# Antibody Fv design against Veg protein

The target is the Veg protein from Bacillota.

Target sequence: MAVEKHTTVEDIKHHLEENVGRKVFIRAHKGRRRYLETEGVLVQTYPKLFVVNLDQSNAVRRRSYTYADVLTENVEVTIDNQRVGFN

Starting Fv, with heavy chain (HC) and light chain (LC) each numbered sequentially: VH: EVKLEESGGGLVQPGGSMKLSCAASGFPFVFSEMDWVRQSPEKGLEWVAEIENEIDEPAIHYAESVKGRFTVSRDDSKSSVYLQMNSLRAEDTGIYYCSGLLFFYWGQGTLVTVSA VL: QVVLTQSPGIMSASPGEKVTITCSASSSLWNVYWFQQKPGTSPKLWIYSTSFLESGVPARFRGSGSGTSYSLTISRMEAEDAATYYCQQKDEYPYTFGGGTKLEIK

Here is the predicted structure of the unmutated complex.
Amino acid sequence: MAVEKHTTVEDIKHHLEENVGRKVFIRAHKGRRRYLETEGVLVQTYPKLFVVNLDQSNAVRRRSYTYADVLTENVEVTIDNQRVGFN
Amino acid sequence: EVKLEESGGGLVQPGGSMKLSCAASGFPFVFSEMDWVRQSPEKGLEWVAEIENEIDEPAIHYAESVKGRFTVSRDDSKSSVYLQMNSLRAEDTGIYYCSGLLFFYWGQGTLVTVSA
Amino acid sequence: QVVLTQSPGIMSASPGEKVTITCSASSSLWNVYWFQQKPGTSPKLWIYSTSFLESGVPARFRGSGSGTSYSLTISRMEAEDAATYYCQQKDEYPYTFGGGTKLEIK
């Protein structure tokens, strides 16, 4: 019997800290039920937020998200086919 | 300890120009987007501009009220962000803050007064 | 642009009173952010991503809401909570702030 505790902001932070430099897949929500799906690279972590370089059709964009954004699914981050915050 | 420090404010006549600086320390500045926010009694807090984290050509965004008149730039070798303000108007009067790391950190602000 | 309307504009509360400040958005948002500002100081991020307290924020504060309706609640007013509170949206450019709520202690 496996007992899973609820994922926390700290769990997400730890997961991302271990994966700086890795390729990520990002699905980020934008207002009005729209979203951005793209690939990128996790380039930096800070105590409350992380930074990704995202491949957009005509540019690379550098975006910051909080670990809380991952927890609340405002942004979905996938590394090696494993969604961060859902194992 | 993260620290942001604005400078360059002062009194300027309408139509004049002024350049604000914001020096940052205590974090890897190159990865932070940086924002300018101004505050006045009439309008409260008003977002002015953002320059995204350094890459070859970082995206820059402006409030409609300042487009064409203000230019934001950054110099990562000096951990600094700048706001060049041209064609200043009375309604540009306020305290100008720089902010970084998704608004987790703010400087103390620098006062800009545009008055004849 | 997204307009944020805060209510009330000014209010007073006695020590121990429950305080609720609202932020209404002109279109649906994913999150709202709250800043506290005391006279002569810069704004401080207080609550981020709608409901997460920044470090050092007392547990009596709570953020909540979804869609177009958000609130900041203080379960028991303390004198140190007297300040102006601003909500912010960052879903789309231009980023916008609410007009502020000045909270005074009686």

All structures and outcomes here come from computation, not from an assay.

Trial 1. With HC L101->F, the binder likely ranks above the starting design. In CDR-H3, leucine touches only target L49, while phenylalanine reaches both Y46 and L49, probably covering this hydrophobic strand surface more fully. Elsewhere, LC N31 gains a hydrogen bond to target T72, and LC D91 meets target G31. The variant becomes the template, the best design so far and the one in which further swaps are made.

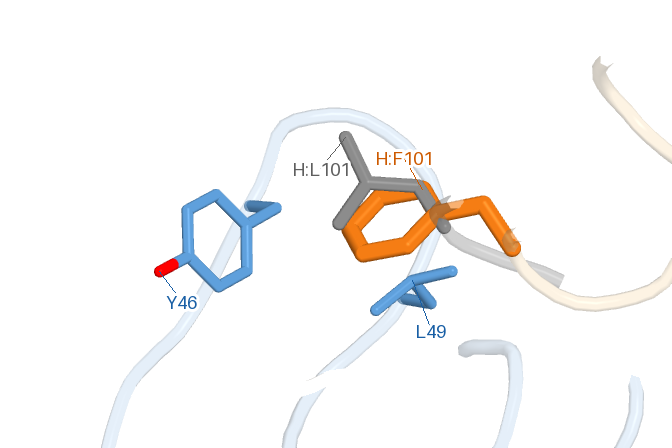
HC L101->F beside target Y46 and L49, with the old side chain in gray, the new one in orange and target residues in blue. Only one of the repeated predictions is pictured each time, with dashes for its possible hydrogen bonds; the text goes by what most predictions agree on, which may be fewer bonds.

Trial 2. For HC E57->V, the predicted result is parity with the template, which stays unchanged. The CDR-H2 glutamate has no stable contact with the target, and valine only grazes target R61. Neither side chain appears to contribute much.

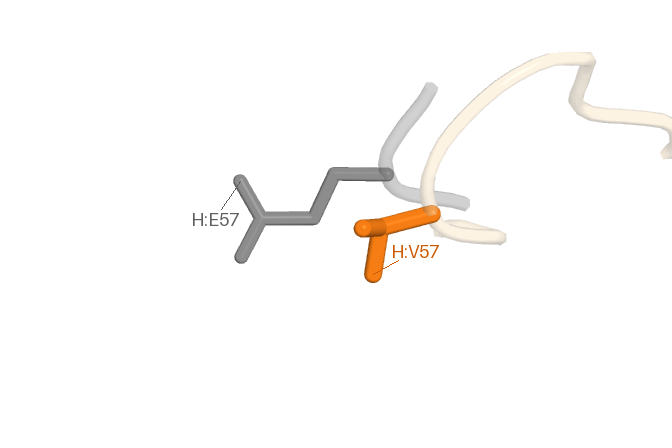
HC E57->V, with no target residue near enough to be drawn.

Trial 3. The LC F52->Y variant is predicted to bind less tightly than the template and is dropped. Either ring at this CDR-L2 position rests against the target's helical residues V9, A68 and L71, so the contacts do not explain the loss. One possibility is that the added hydroxyl is poorly accommodated on such a nonpolar patch.

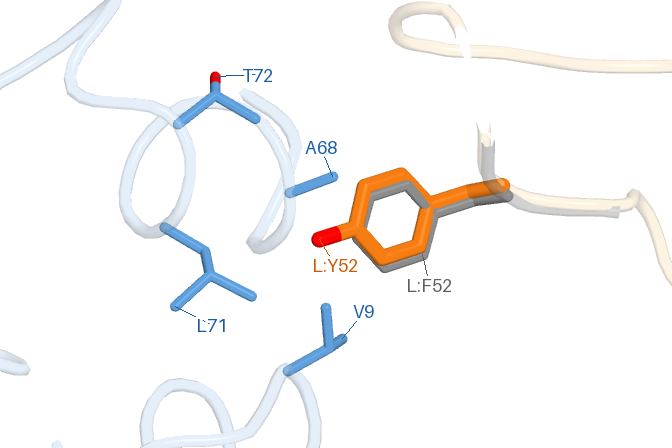
LC F52->Y with target V9, A68, L71 and T72.

Trial 4. With LC W30->Y, the binder likely ranks below the template. The CDR-L1 tryptophan lies against target H29, E73 and N74. Tyrosine keeps these partners and adds hydrogen bonds to the backbone of target T72, E73 and N74. The broader indole ring may be worth more than those bonds, and tryptophan stays.

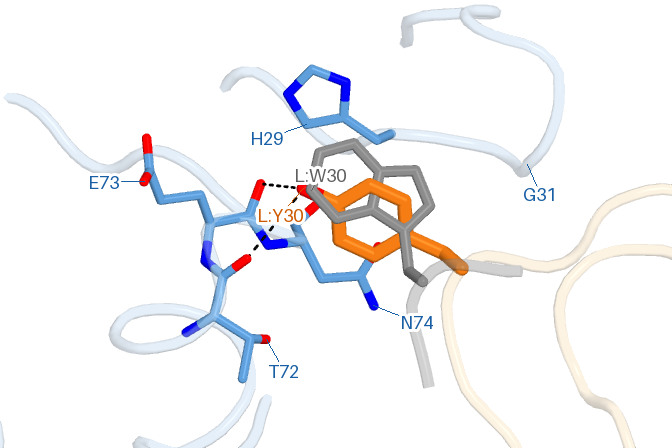
LC W30->Y with target H29, T72, E73 and N74.

Trial 5. For LC W30->Q, the computed result is a loss in binding relative to the template. Glutamine holds on to target N74 but gives up H29 and E73. LC D91 also leaves target G31, while HC I55 picks up target R62. Together with the tyrosine result, this suggests that the site prefers a large aromatic surface, and the swap is discarded.

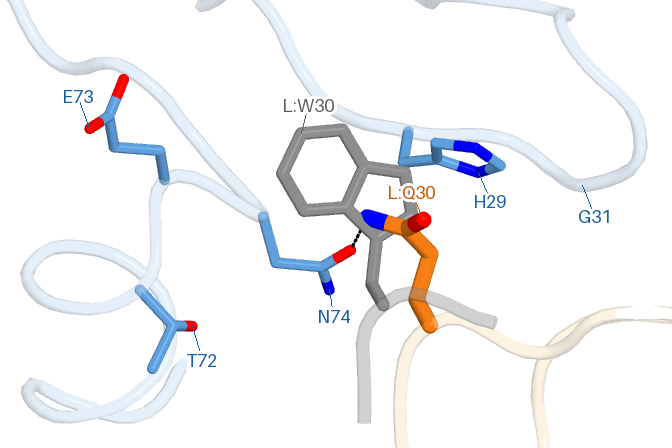
LC W30->Q with target H29, E73 and N74.

Trial 6. The HC F31->L variant is expected to bind about as tightly as the template. In CDR-H1, phenylalanine contacts target V43, Y46, V51 and R62, and its backbone hydrogen-bonds to target S64. Leucine loses V43 and that bond but keeps the rest, while LC Y48 gains contact with target T66. A smaller hydrophobic side chain seems adequate, though the template keeps phenylalanine.

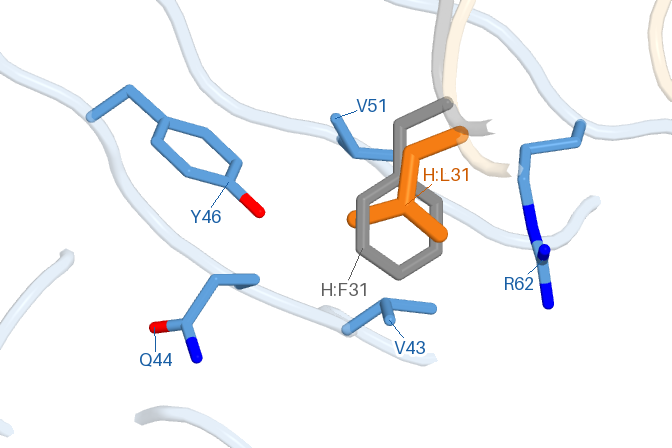
HC F31->L with target V43, Y46, V51 and R62.

Trial 7. With HC N53->Y, the binder likely ranks alongside the template. Both residues sit against target R62 from CDR-H2, and tyrosine adds a backbone-to-backbone hydrogen bond with it. The ring itself finds no new partner, which may be why little changes. Asparagine stays.

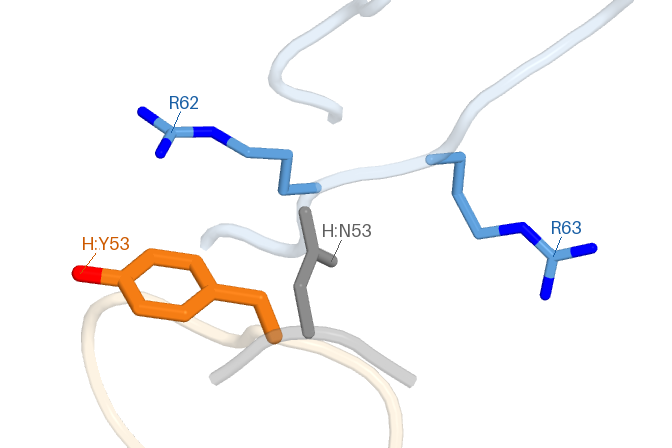
HC N53->Y with target R62 and R63.

Trial 8. For LC-paired CDR-H3, the swap is HC F104->V, and the predicted result is a large loss in binding relative to the template. Phenylalanine lies against target K48 and T66. The variant cannot be placed reliably on the target, so its contacts are unknown. A short, branched valine plausibly fails to fill the space the ring occupies, and the swap is rejected.

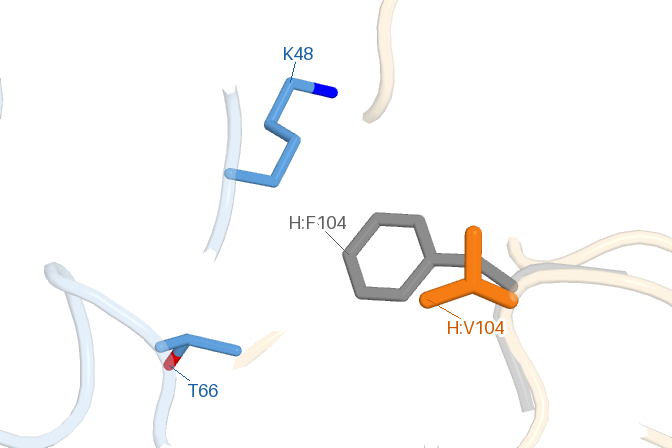
HC F104->V laid onto the template's pose, with target K48 and T66.

Trial 9. The LC S28->K variant is modelled as binding about as tightly as the template and is not kept. The CDR-L1 serine touches R32 in a target loop, whereas lysine, which shares the arginine's positive charge, makes no lasting contact. LC W30 gains a hydrogen bond to target H29, and LC D91 loses target G31. The serine's contact looks dispensable.

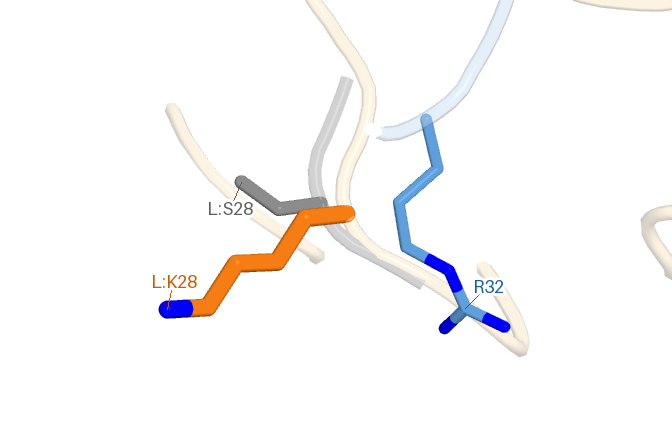
LC S28->K with target R32.

Trial 10. With HC V30->P, the binder likely ranks level with the template, so valine stays. Either residue at this CDR-H1 position only brushes target R62, which suggests a minor role for the side chain. A new hydrogen bond from the LC L29 backbone to target R32 brings no evident benefit.

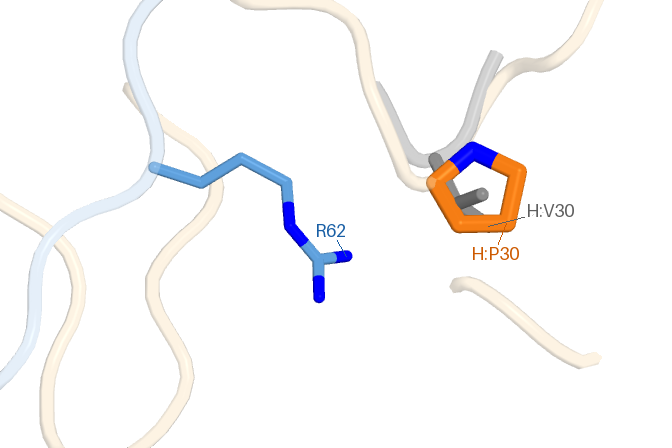
HC V30->P with target R62.

Trial 11. For LC E54->M, predicted binding falls below that of the template. The CDR-L2 glutamate forms a salt bridge with target K48, while neutral methionine finds no steady partner. The neighbouring LC S55 also loses its hydrogen bond to that lysine. New contacts from LC Y48 to target K48 and T66 apparently cannot replace these polar interactions, and glutamate is retained.

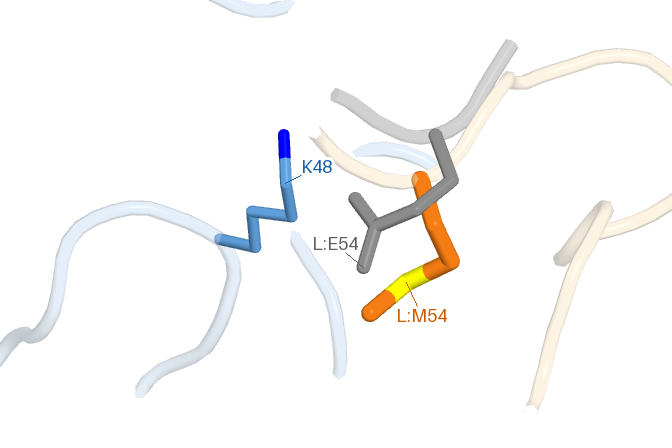
LC E54->M with target K48.

Trial 12. The LC S28->P variant is expected to bind about as tightly as the template. Proline touches target R32 as serine does, and HC I55 gains contact with target R62. With serine, lysine and proline all faring alike, this position seems permissive. The template keeps serine.

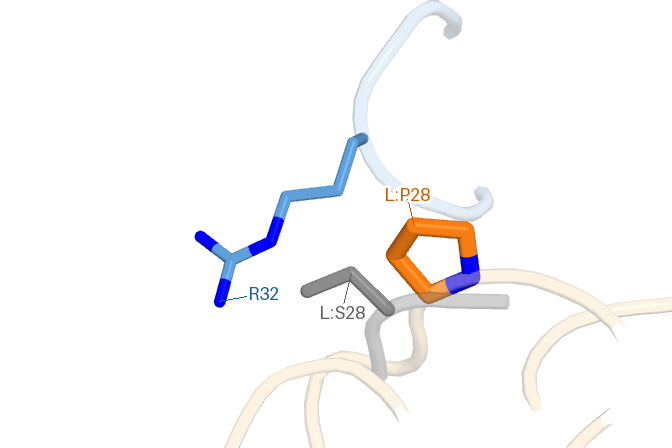
LC S28->P with target R32.

Trial 13. With LC Y93->S, the binder likely ranks alongside the template, which is left as it is. The CDR-L3 tyrosine only skims target K30, and serine has no consistent contact, so the ring probably adds little. LC E92 gains a salt bridge to target R32 and HC I55 meets target R62, without a net advantage.

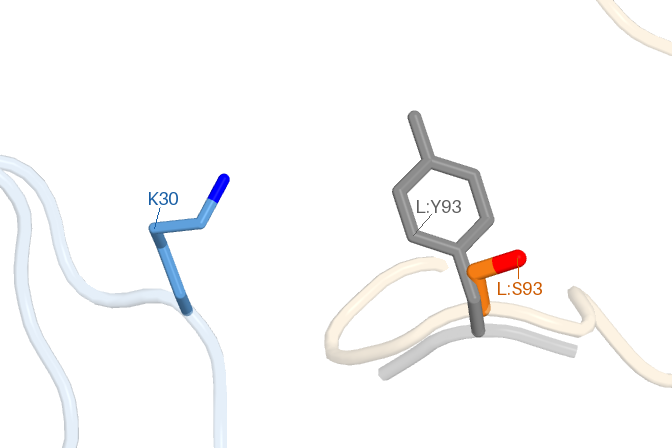
LC Y93->S with target K30.

Trial 14. For HC E54->D, the computed result is a gain in binding over the template. The CDR-H2 glutamate has no stable target contact. The shorter aspartate lies against target R61, forms salt bridges with R61 and R63, and hydrogen-bonds to the R62 backbone. HC I55 also meets target R62, while the backbones of HC E57 and LC L29 bond to target R61 and R32, respectively. A shorter residue may let the loop settle against this basic strand. The swap enters the template.

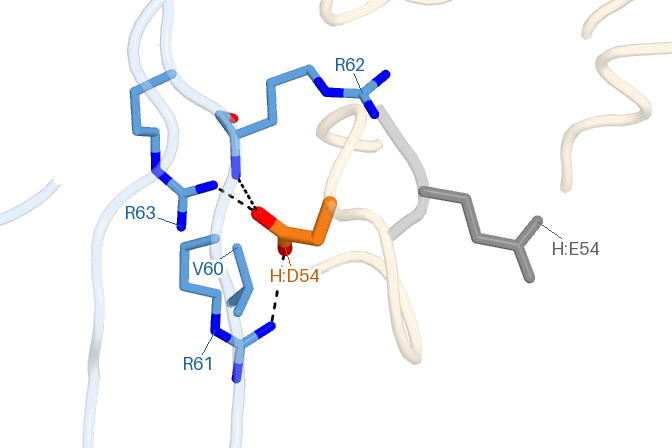
HC E54->D with target V60, R61, R62 and R63.

Trial 15. The HC V30->E variant is predicted to bind about as tightly as the template and is set aside. Both residues hydrogen-bond to target R62 through their backbone, and the added charge forms no salt bridge. As with proline, side-chain identity seems to matter little. LC L29 and LC W30 lose contact with target R32 at no apparent cost.

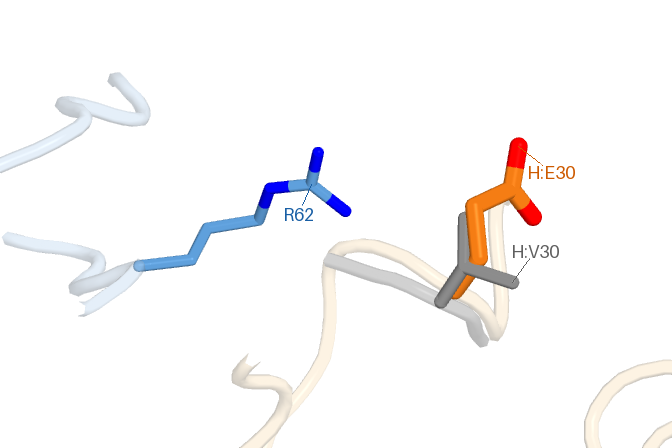
HC V30->E with target R62.

Trial 16. With LC N31->Q, the binder likely ranks above the template. The CDR-L1 asparagine hydrogen-bonds to target T72. Glutamine, one methylene longer, keeps that bond, adds another to target D69 and rests against target N74. The extra reach along the helix seems to outweigh the contacts lost by LC L29 and LC W30 with target R32, and by LC D91 with target G31. The swap is carried forward.

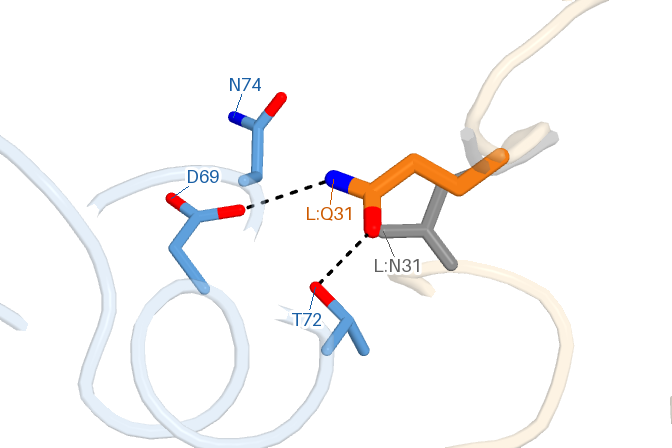
LC N31->Q with target D69, T72 and N74.

Trial 17. For HC D54->G, predicted binding is on a par with the template, so aspartate stays. Glycine gives up all of the aspartate's contacts, including the salt bridges to target R61 and R63, while HC I55 gains target V60. The salt bridges alone are therefore unlikely to explain trial 14. Removing glutamate may be what matters, perhaps because both smaller residues suit the loop's shape better.

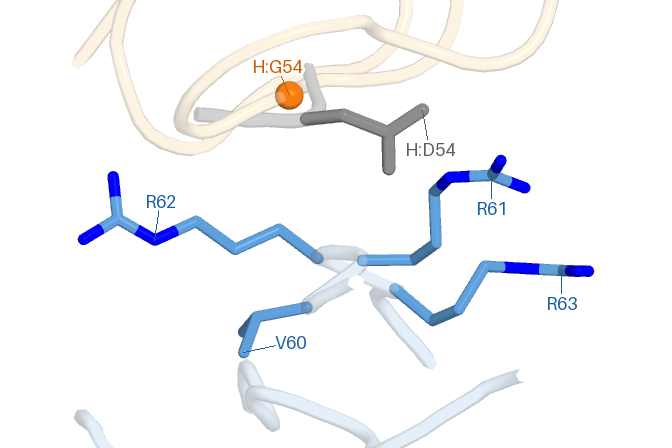
HC D54->G with target V60, R61, R62 and R63.

The best design combines HC L101->F, HC E54->D and LC N31->Q. It is predicted to bind far better than the starting design, and its interface is modelled with confidence.

Final sequence: VH: EVKLEESGGGLVQPGGSMKLSCAASGFPFVFSEMDWVRQSPEKGLEWVAEIENDIDEPAIHYAESVKGRFTVSRDDSKSSVYLQMNSLRAEDTGIYYCSGFLFFYWGQGTLVTVSA VL: QVVLTQSPGIMSASPGEKVTITCSASSSLWQVYWFQQKPGTSPKLWIYSTSFLESGVPARFRGSGSGTSYSLTISRMEAEDAATYYCQQKDEYPYTFGGGTKLEIK

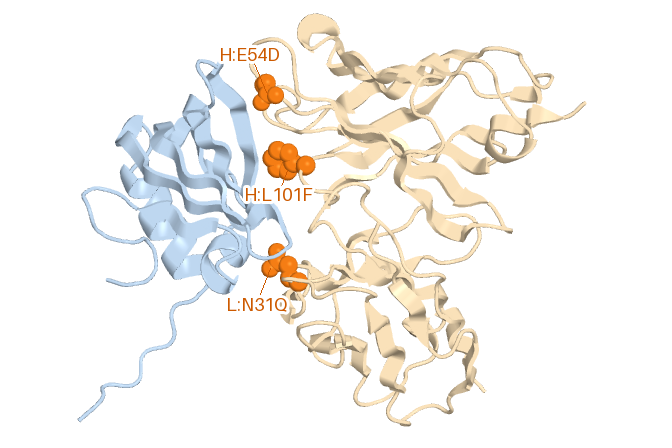
The final complex, with the target in pale blue, the binder in pale orange and the side chains that differ from the start as orange spheres.

Against this target, the predictions favor a broad hydrophobic contact from the heavy chain. Phenylalanine is preferred to leucine at HC 101, where it covers target Y46 and L49. HC F104, against target K48 and T66, is the ring to protect first, since valine there brings the largest predicted loss. HC 31 covers target Y46, V51 and R62 with either phenylalanine or leucine. On the light chain, the predictions favor tryptophan at LC 30, against target H29, E73 and N74, and phenylalanine at LC 52, on target V9, A68 and L71.

Among polar residues, they favor glutamate at LC 54 to pair with target K48, and glutamine at LC 31 to reach target D69 and T72. HC 54, near target R61 to R63, does well with a small residue, either aspartate or glycine. HC 30, HC 53, HC 57, LC 28 and LC 93 tolerate the swaps tried but gain nothing from them. The changes to avoid are shrinking HC F104 or LC W30, adding a hydroxyl to LC F52, removing the charge of LC E54 and restoring glutamate at HC 54. An extra hydrogen bond or salt bridge does not by itself mean better predicted binding.